The binder covers a largely hydrophobic stretch of β-strands, with flanking helices and loops, on the ATP-binding protein of an amino acid ABC transporter. All structures and binding outcomes here are computed, not measured.

Target: MVFQSFNLFPHLTVLQNITLAPVRVQRRSLEEAIAQAEQLLAKVGLAEMGDRHPESLSGGQKQRVAIARALATNPAVMFYDEPTSALDPERSEEVRAVLRDLNQEGMTQLVVTHDMRFAKNASDYVIFIEEGQIVEIGKPEQIFVNPVHERTRRFLRTVLG

Starting minibinder: MSLRKIFFVEAADPDGGNIIQSVIPRDGELELVVEAESISEAKRRRYEAALRVVAERLGVKRVKIRIRR

Backbone model:
């Protein structure tokens, strides 16, 4: 399933989707917003695609456009809930690569996911939440190798083993 | 402790996901705006717990989830 209809405006181009909030909400000049949007598209591997409409994009491309659109507001935090769950493995890896690159650039990203391999390999910290309660917080090498809490150990035995 | 990226592990909501949202602190508050008809109380609590961890490390005192249709 593709969620782009409620995240990207189908009647707007890729470039127009990215510049909407900077111009309309943040009152930045269109020229500045376009220049930034082109840089952001290059960052997510979609240079030269600003004139496309969402319907011409793959699900992975739509997700990367959505990332660029969110970045255009200059956020303190990027929040994701299962950003790749609707994508096939190849499209999912395209999106995960962008998230890794943003992390290397110092972006604070909060990712809700079941992808334990991604969480283990790409995170700086893991927050284990069960039934809306924080069970354990730690670095991935602690959580995945030597969790402190029995609920964490039980969950990891089920999922990893 | 400086946060660069946080991942958490929880049983996925099969109907959830594919939210990508920028969050900008304003007036001492981190607000997540969710474009949806509604969210479950379990999902709201999950998002709030995760946001609170990040807010604390950014020195922001409050978190808020707002639903926008």
């Amino acid at each position: 399933m593709v969620f782009q209809s409620f995240n990207l405006f189908p009647h707007l181009t890729v470039l127009q989707n990215i510049t909407l909030a900077p111009v309309r909400v943040q009152r930045r000049s269109l020229e500045e917003a376009i220049a930034q949007a082109e840089q952001l598209l290059a960052k997510v591997g979609l240079a030269e695609m600003g004139d496309r409409h969402p319907e011409s994009l793959s699900g992975g491309q739509k997700q990367r456009v959505a990332i660029a659109r969110a970045l255009a507001t200059n956020p303190a935090v990027m929040f994701y809930d299962e950003p790749t769950s609707a994508l096939d493995p190849e499209r999912s890896e395209e999106v995960r690569a962008v998230l890794r690159d943003l992390n290397q650039e110092g972006m604070t990203q909060l990712v809700v996911t079941h992808d334990m391999r991604f969480a283990k390999n790409a995170s700086d910290y893991v927050i284990f939440i069960e039934e809306g309660q924080i069970v354990e917080i730690g670095k991935p090498e602690q959580i995945f190798v030597n969790p402190v809490h029995e609920r964490t150990r039980r969950f990891l035995r089920t999922v990893l083993g | 402790m400086s946060l660069r990226k946080i991942f958490f592990v929880e049983a996925a909501d099969p109907d959830g996901g594919n939210i990508i949202q920028s969050v900008i602190p304003r007036d001492g508050e981190l607000e997540l705006v969710v474009e949806a008809e509604s969210i479950s109380e379990a999902k709201r609590r999950r998002y709030e717990a995760a946001l609170r961890v990040v807010a604390e490390r950014l020195g922001v005192k409050r978190v808020k989830i707002r639903i926008r249709r």

Each variant makes replacements in the working design, the best binder so far, and only improvements carry forward.

## Positions 6 and 24

Binder Ile6 packs against target Leu110 and Ile127, and Ile24 against target Thr73 and Pro75. Does changing Ile6 to Thr and Ile24 to Phe damage binding?

Prediction: It doesn't; binding improves, and this becomes the working design. Thr6 keeps the old contacts, while Phe24 also reaches target Asn74. The broader ring may help, though neither replacement is tested alone.

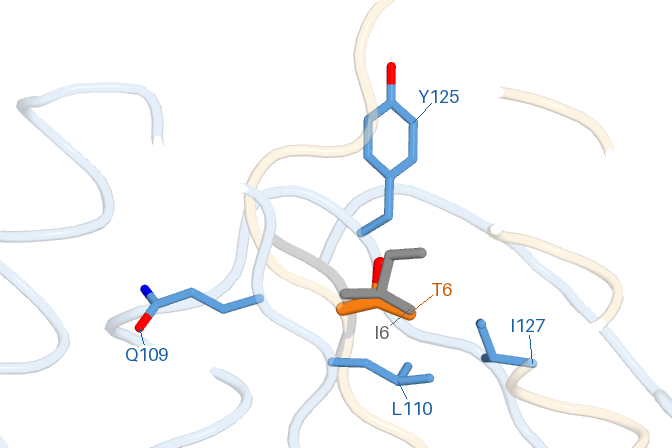
Ile6 (gray) to Thr (orange), with target Gln109, Leu110 and Ile127 in blue. These views use one predicted model apiece and draw its polar contacts as dashes; the text counts only contacts that most of the models share.

## Positions 24, 50 and 66

Phe24 covers target Thr73 to Pro75, Ala50 meets target Leu110, and Arg66 has no steady partner. Would skipping Phe24 to Leu, Ala50 to Val and Arg66 to Leu mean missing a better binder?

Prediction: No; binding declines. Val50 still meets target Leu110, but Leu24 loses target Asn74, one possible cause.

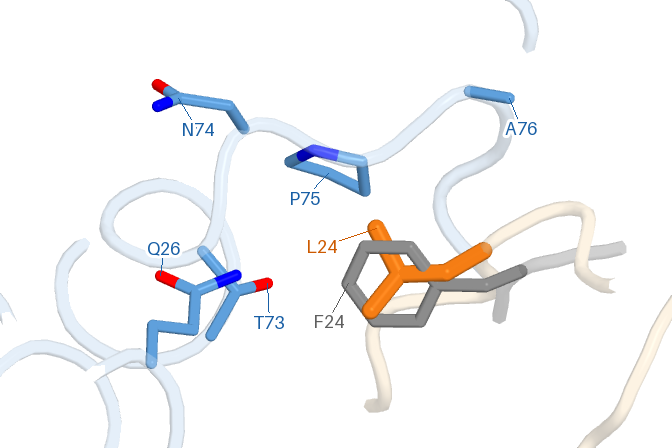
Phe24 to Leu, beside target Thr73, Asn74 and Pro75.

## Positions 6 and 8

Thr6 pairs with target Gln109 and Val111; Phe8 touches target Val112, Ile127 and Ile129. Should we expect improvement from Thr6 to Ile and Phe8 to His?

Prediction: No meaningful change. Ile6 lacks the backbone bond to target Val111, while His8 adds one to target Ile127, perhaps compensating.

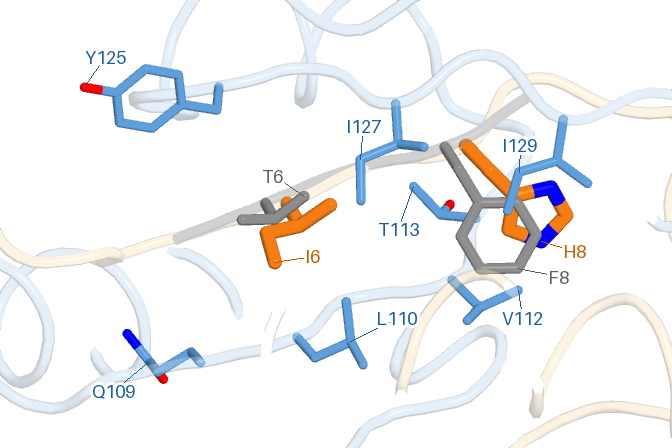
Thr6 to Ile and Phe8 to His, near target Gln109, Val112 and Ile127.

## Positions 18 and 19

Asn18 contacts target Phe6, Asp81 and Ser85; Ile19 rests on target Phe79 and Asp81. Do Asn18 to Ser and Ile19 to Asp harm binding?

Prediction: They do; binding suffers. Ser18 bonds to target Gln63 and Asp19 to target Asn7, but the isoleucine's packing disappears. Placing an acid beside target Asp81 probably adds to the cost.

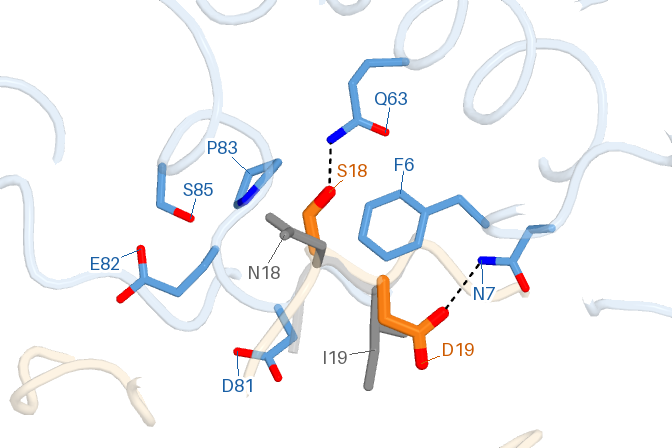
Asn18 to Ser and Ile19 to Asp, near target Asn7, Gln63 and Asp81.

## Positions 8 and 10

Phe8 lies on target Val112, Ile127 and Ile129, while Glu10 grazes target Phe155. Would skipping Phe8 to Val and Glu10 to Pro mean missing a better binder?

Prediction: Yes; it binds far better and becomes the working design. The binder's first strand shifts its pairing. Val8 settles against target Phe118, Ala119 and Ser123, Pro10 against target Met116, Val126 and Phe155, and Thr6 hydrogen-bonds to target Asn103 and Gln109. Together, the compact nonpolar side chains seem to seat the strand better.

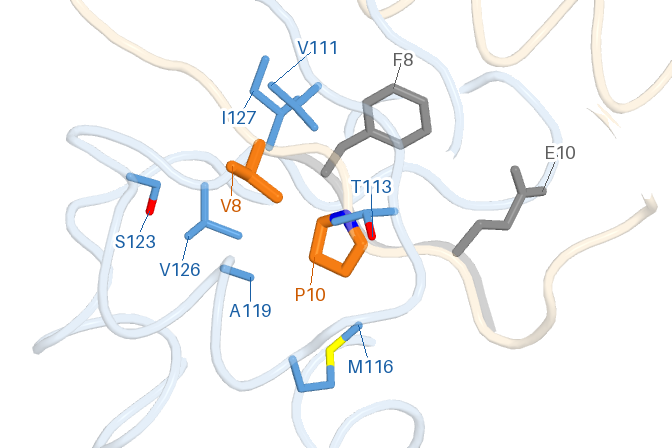
Phe8 to Val and Glu10 to Pro, with the old binder overlaid on the new pose, near target Met116, Ala119 and Val126.

## Positions 6, 17 and 21

Thr6 bonds to target Asn103 and Gln109, Gly17 skims target Glu82, and Gln21 pairs with target Phe79. Should Thr6 to Glu, Gly17 to Ser and Gln21 to Pro improve binding?

Prediction: No, expect a steep decline. Glu6 loses threonine's side-chain bonds, and Pro21, lacking an amide hydrogen, loses its backbone pairing. Either could unsettle the binder's strands.

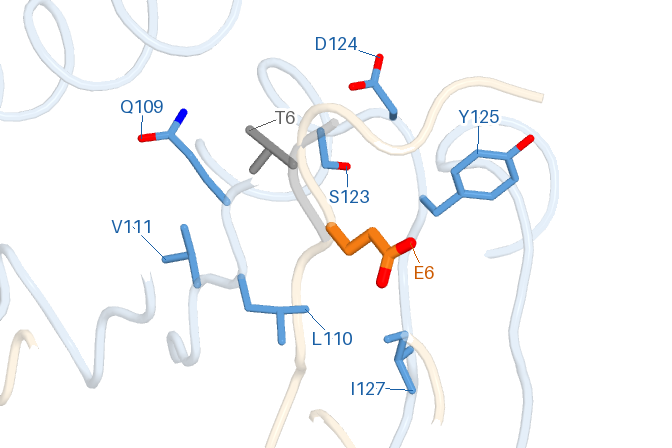
Thr6 to Glu, among target Gln109, Asp124 and Tyr125.

## Positions 35 and 47

Glu35 brushes target Phe3 and Asn7. Tyr47, on the binder's helix, touches target Phe79 and Val112 and hydrogen-bonds to target Asp81. Do Glu35 to Trp and Tyr47 to Glu damage binding?

Prediction: They do; binding weakens. Trp35 makes little contact. Glu47 puts negative charge near target Asp81, probably trading a hydrogen bond for repulsion.

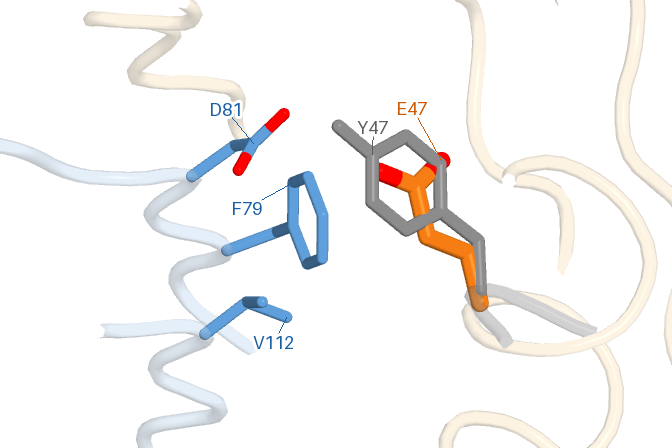
Tyr47 to Glu, beside target Phe79, Asp81 and Val112.

## Positions 19, 20 and 24

Ile19 covers target Phe79, Ile20 target Ala66, Ile67 and Tyr80, and Phe24 target Thr73 to Pro75. Would dropping Ile19 to Glu, Ile20 to Thr and Phe24 to Val cost us a better binder?

Prediction: No; binding declines. Thr20 keeps its neighbours, but Glu19 leaves target Phe79 and Val24 retains only target Pro75. Reduced hydrophobic coverage is the likely reason.

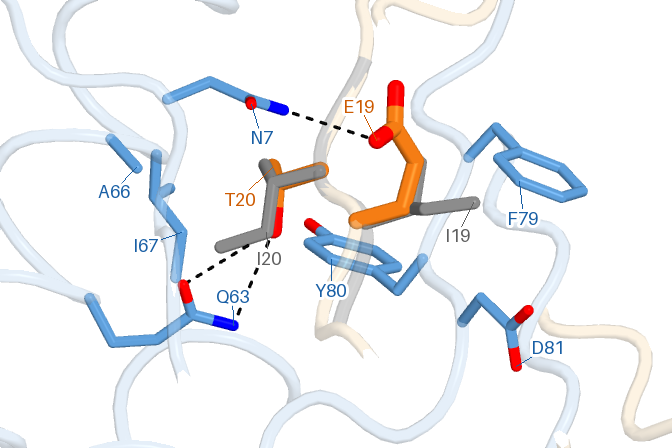
Ile19 to Glu and Ile20 to Thr, near target Gln63, Ile67 and Phe79.

## Positions 4 and 19

Arg4, in a binder loop, touches target Gly106; Ile19 lies against target Phe79 and Asp81. Should Arg4 to Gln and Ile19 to Lys help?

Prediction: No, expect a decline. Gln4 makes only glancing contact, and Lys19 keeps just its backbone bond to target Asp81. Variants with either charge at 19 fare worse, suggesting that packing matters there.

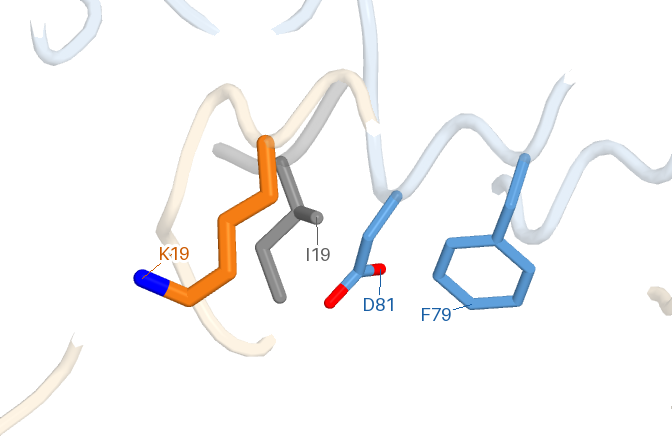
Ile19 to Lys, beside target Phe79 and Asp81.

## Positions 13, 50 and 57

Asp13 grazes target His114, Ala50 meets target Leu110, and Arg57 has no steady contact. Do Asp13 to Glu, Ala50 to Lys and Arg57 to Val hurt binding?

Prediction: They do, severely. Lys50 forms a salt bridge with target Asp81, yet binder Ile19 and Tyr47 both lose target Phe79. The long lysine probably disrupts this close packing.

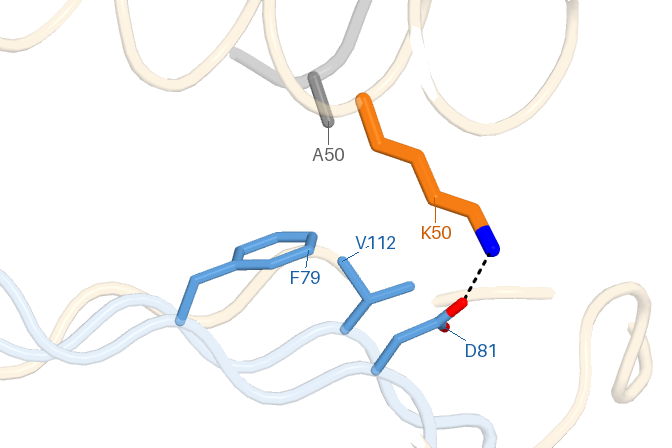
Ala50 to Lys, with the old binder overlaid on the new pose, near target Phe79, Asp81 and Val112.

## Positions 10 and 51

Pro10 sits against target Met116, Val126 and Phe155, and Leu51 against target Leu110. Would omitting Pro10 to Tyr and Leu51 to Lys forfeit an improvement?

Prediction: No; binding falls sharply. Tyr10 reaches more of the target, but Lys51 loses contact, and binder Val53 leaves target Ile134 and Ile137. A loosened helix may outweigh the ring's added contacts.

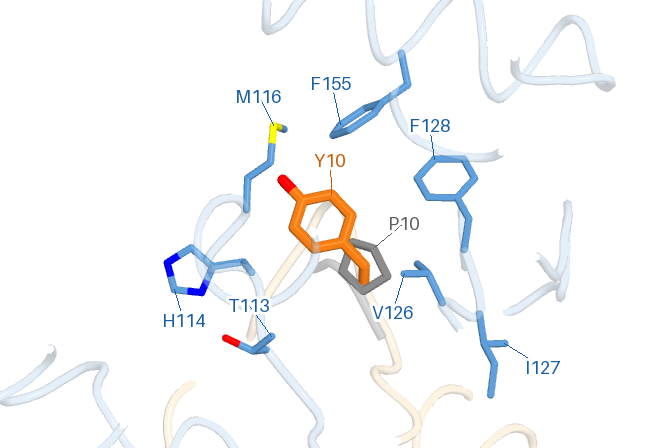
Pro10 to Tyr, among target Met116, Phe128 and Phe155.

## Positions 3 and 18

Leu3's backbone bonds to target Thr108; Asn18 contacts target Phe6, Gln63 and Glu82. If we introduce Leu3 to His and Asn18 to Gln, should binding improve?

Prediction: No, expect little change. His3 has no steady partner and Gln18 keeps only the bond to target Glu82, so the lost loop contacts appear dispensable.

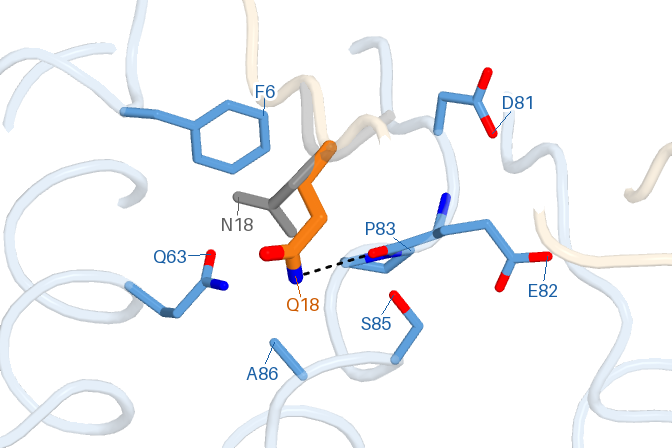
Asn18 to Gln, near target Phe6, Gln63 and Glu82.

## Positions 8 and 50

Val8 nestles against target Phe118 and Ala119, and Ala50 against target Leu110. Do Val8 to Ser and Ala50 to Lys damage binding?

Prediction: They do, greatly. The binder cannot be placed reliably, so its new contacts are unknown. Polar groups at these nonpolar sites are a plausible cause.

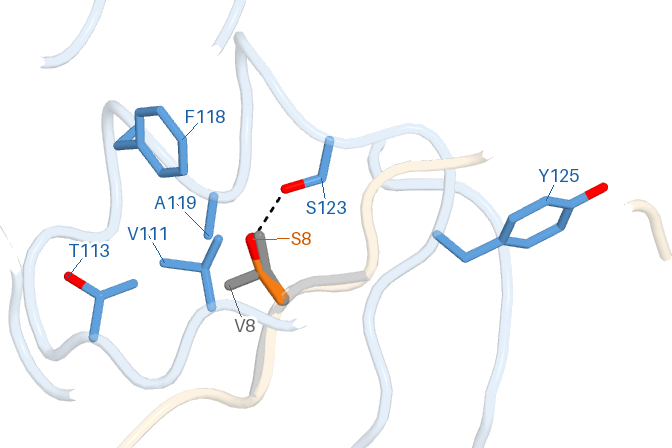
Val8 to Ser, with target Phe118, Ala119 and Ser123.

## Positions 10 and 58

Pro10 contacts target Met116, Val126 and Phe155; Leu58 just reaches target Ala76 and Val77. Would passing over Pro10 to Gly and Leu58 to Trp mean missing a better binder?

Prediction: No; it binds far worse. Gly10 gains a backbone bond but loses proline's packing. Trp58 presses on target Val77, which binder Val54 leaves. Both an emptied pocket and crowding could contribute.

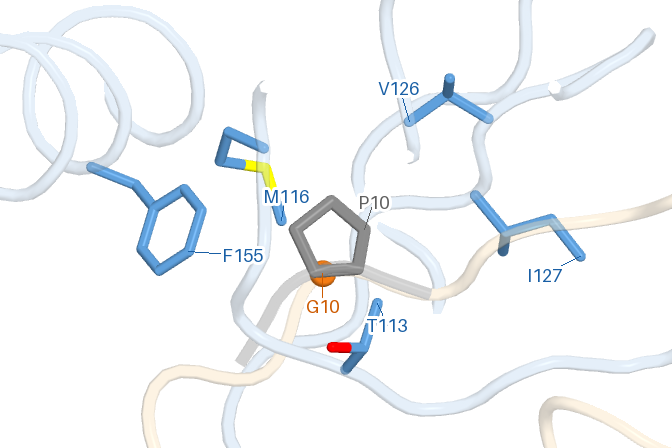
Pro10 to Gly, near target Met116, Val126 and Phe155.

## Positions 11, 18 and 50

Ala11 pairs with target Thr113, Asn18 bonds to target Gln63 and Glu82, and Ala50 touches target Leu110. Should Ala11 to Ile, Asn18 to Ser and Ala50 to Gly improve binding?

Prediction: Yes, improvement is expected, and all three enter the working design. Ile11 adds packing against target Glu82 and Val112 to His114, Ser18 keeps both bonds, and Gly50 makes only light contact. The added packing may explain the gain, though no variant isolates it.

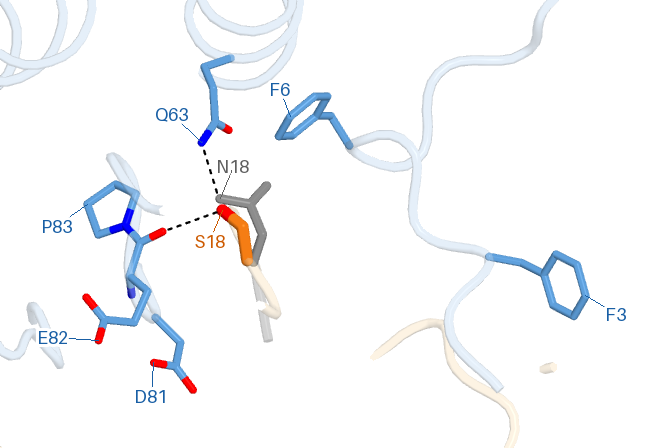
Asn18 to Ser, near target Phe6, Gln63 and Glu82.

## Positions 13 and 19

Asp13 now lacks steady contact, while Ile19 rests on target Phe79 and Asp81. Do Asp13 to Gln and Ile19 to Leu weaken binding?

Prediction: They don't; binding is stable. Gln13 skims target His114, and Leu19 still covers target Phe79, apparently an adequate hydrophobic substitute.

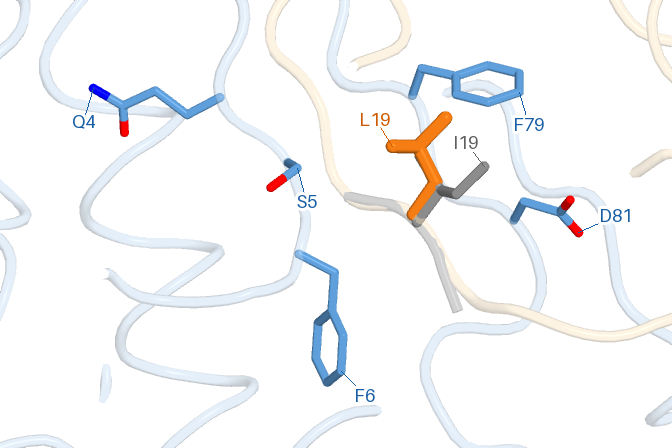
Ile19 to Leu, beside target Phe79 and Asp81.

## Positions 9, 46 and 47

Val9 touches target Val112, Ile127 and Ile129, Arg46 grazes that patch, and Tyr47 engages target Phe79 and Asp81. Would skipping Val9 to Ile, Arg46 to Pro and Tyr47 to Gly forfeit an improvement?

Prediction: No; binding drops steeply. Ile9 stays paired, but tyrosine's packing and hydrogen bond vanish, as does binder Ile19's packing. Adjacent proline and glycine probably also destabilize the helix.

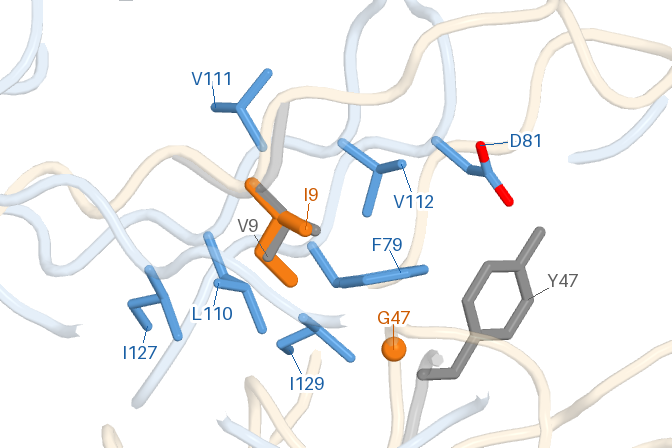
Val9 to Ile and Tyr47 to Gly, near target Phe79, Asp81 and Val112.

## Positions 15 and 19

Asp15, in a binder loop, has no steady partner; Ile19 meets target Phe79 and Asp81. Should Asp15 to Glu and Ile19 to Leu improve binding?

Prediction: No meaningful change. Glu15 only brushes target Glu82, and Leu19 again covers target Phe79, as might be expected of conservative replacements.

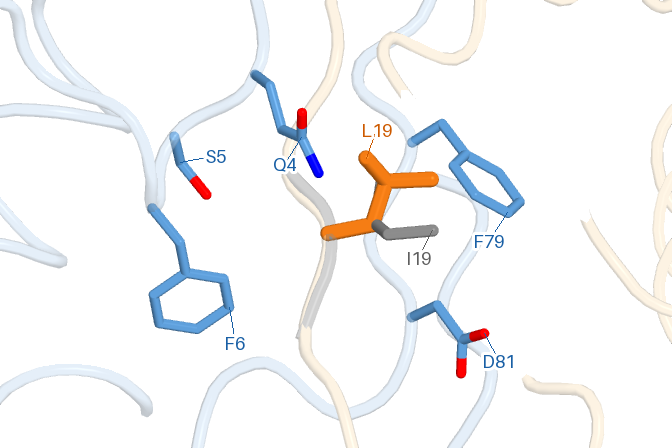
Ile19 to Leu, near target Phe6, Phe79 and Asp81.

## What the target favors

The best design, predicted to bind far better than the start, carries Thr6, Val8, Pro10, Ile11, Ser18, Phe24 and Gly50: MSLRKTFVVPIADPDGGSIIQSVFPRDGELELVVEAESISEAKRRRYEAGLRVVAERLGVKRVKIRIRR

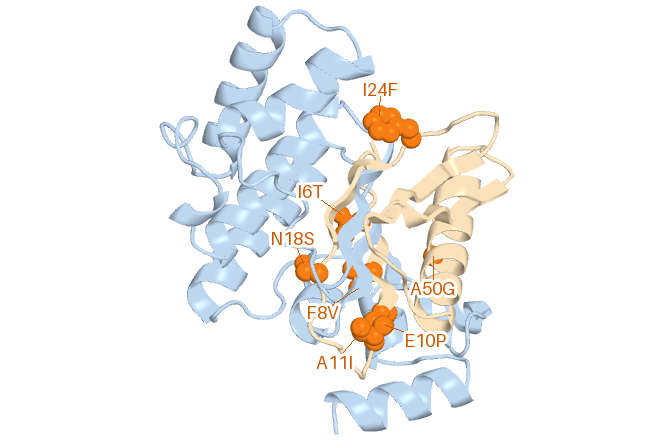
The final complex, with the target pale blue, the binder pale orange and changed side chains as orange spheres.

The predictions favor binder strands that pair with the target's backbone and cover its nonpolar patches. In and just beyond the first strand, that means hydrogen-bonding Thr6, compact Val8 and Pro10, and hydrophobic Ile11. Around the second, it means Ile or Leu at 19 over target Phe79, Ile20 against the target's helix, and an aromatic ring at 24. The binder's helix does best with Tyr47 bonding to target Asp81, a small residue at 50, and hydrophobic Leu51.

Binder loop positions 3, 13, 15 and 18 appear tolerant. The predictions disfavor charge at 6, 19, 47, 50 or 51, glycine or a bulky ring at 10, and proline at 21 or 46. Because the replacements come in groups, each preference remains an inference.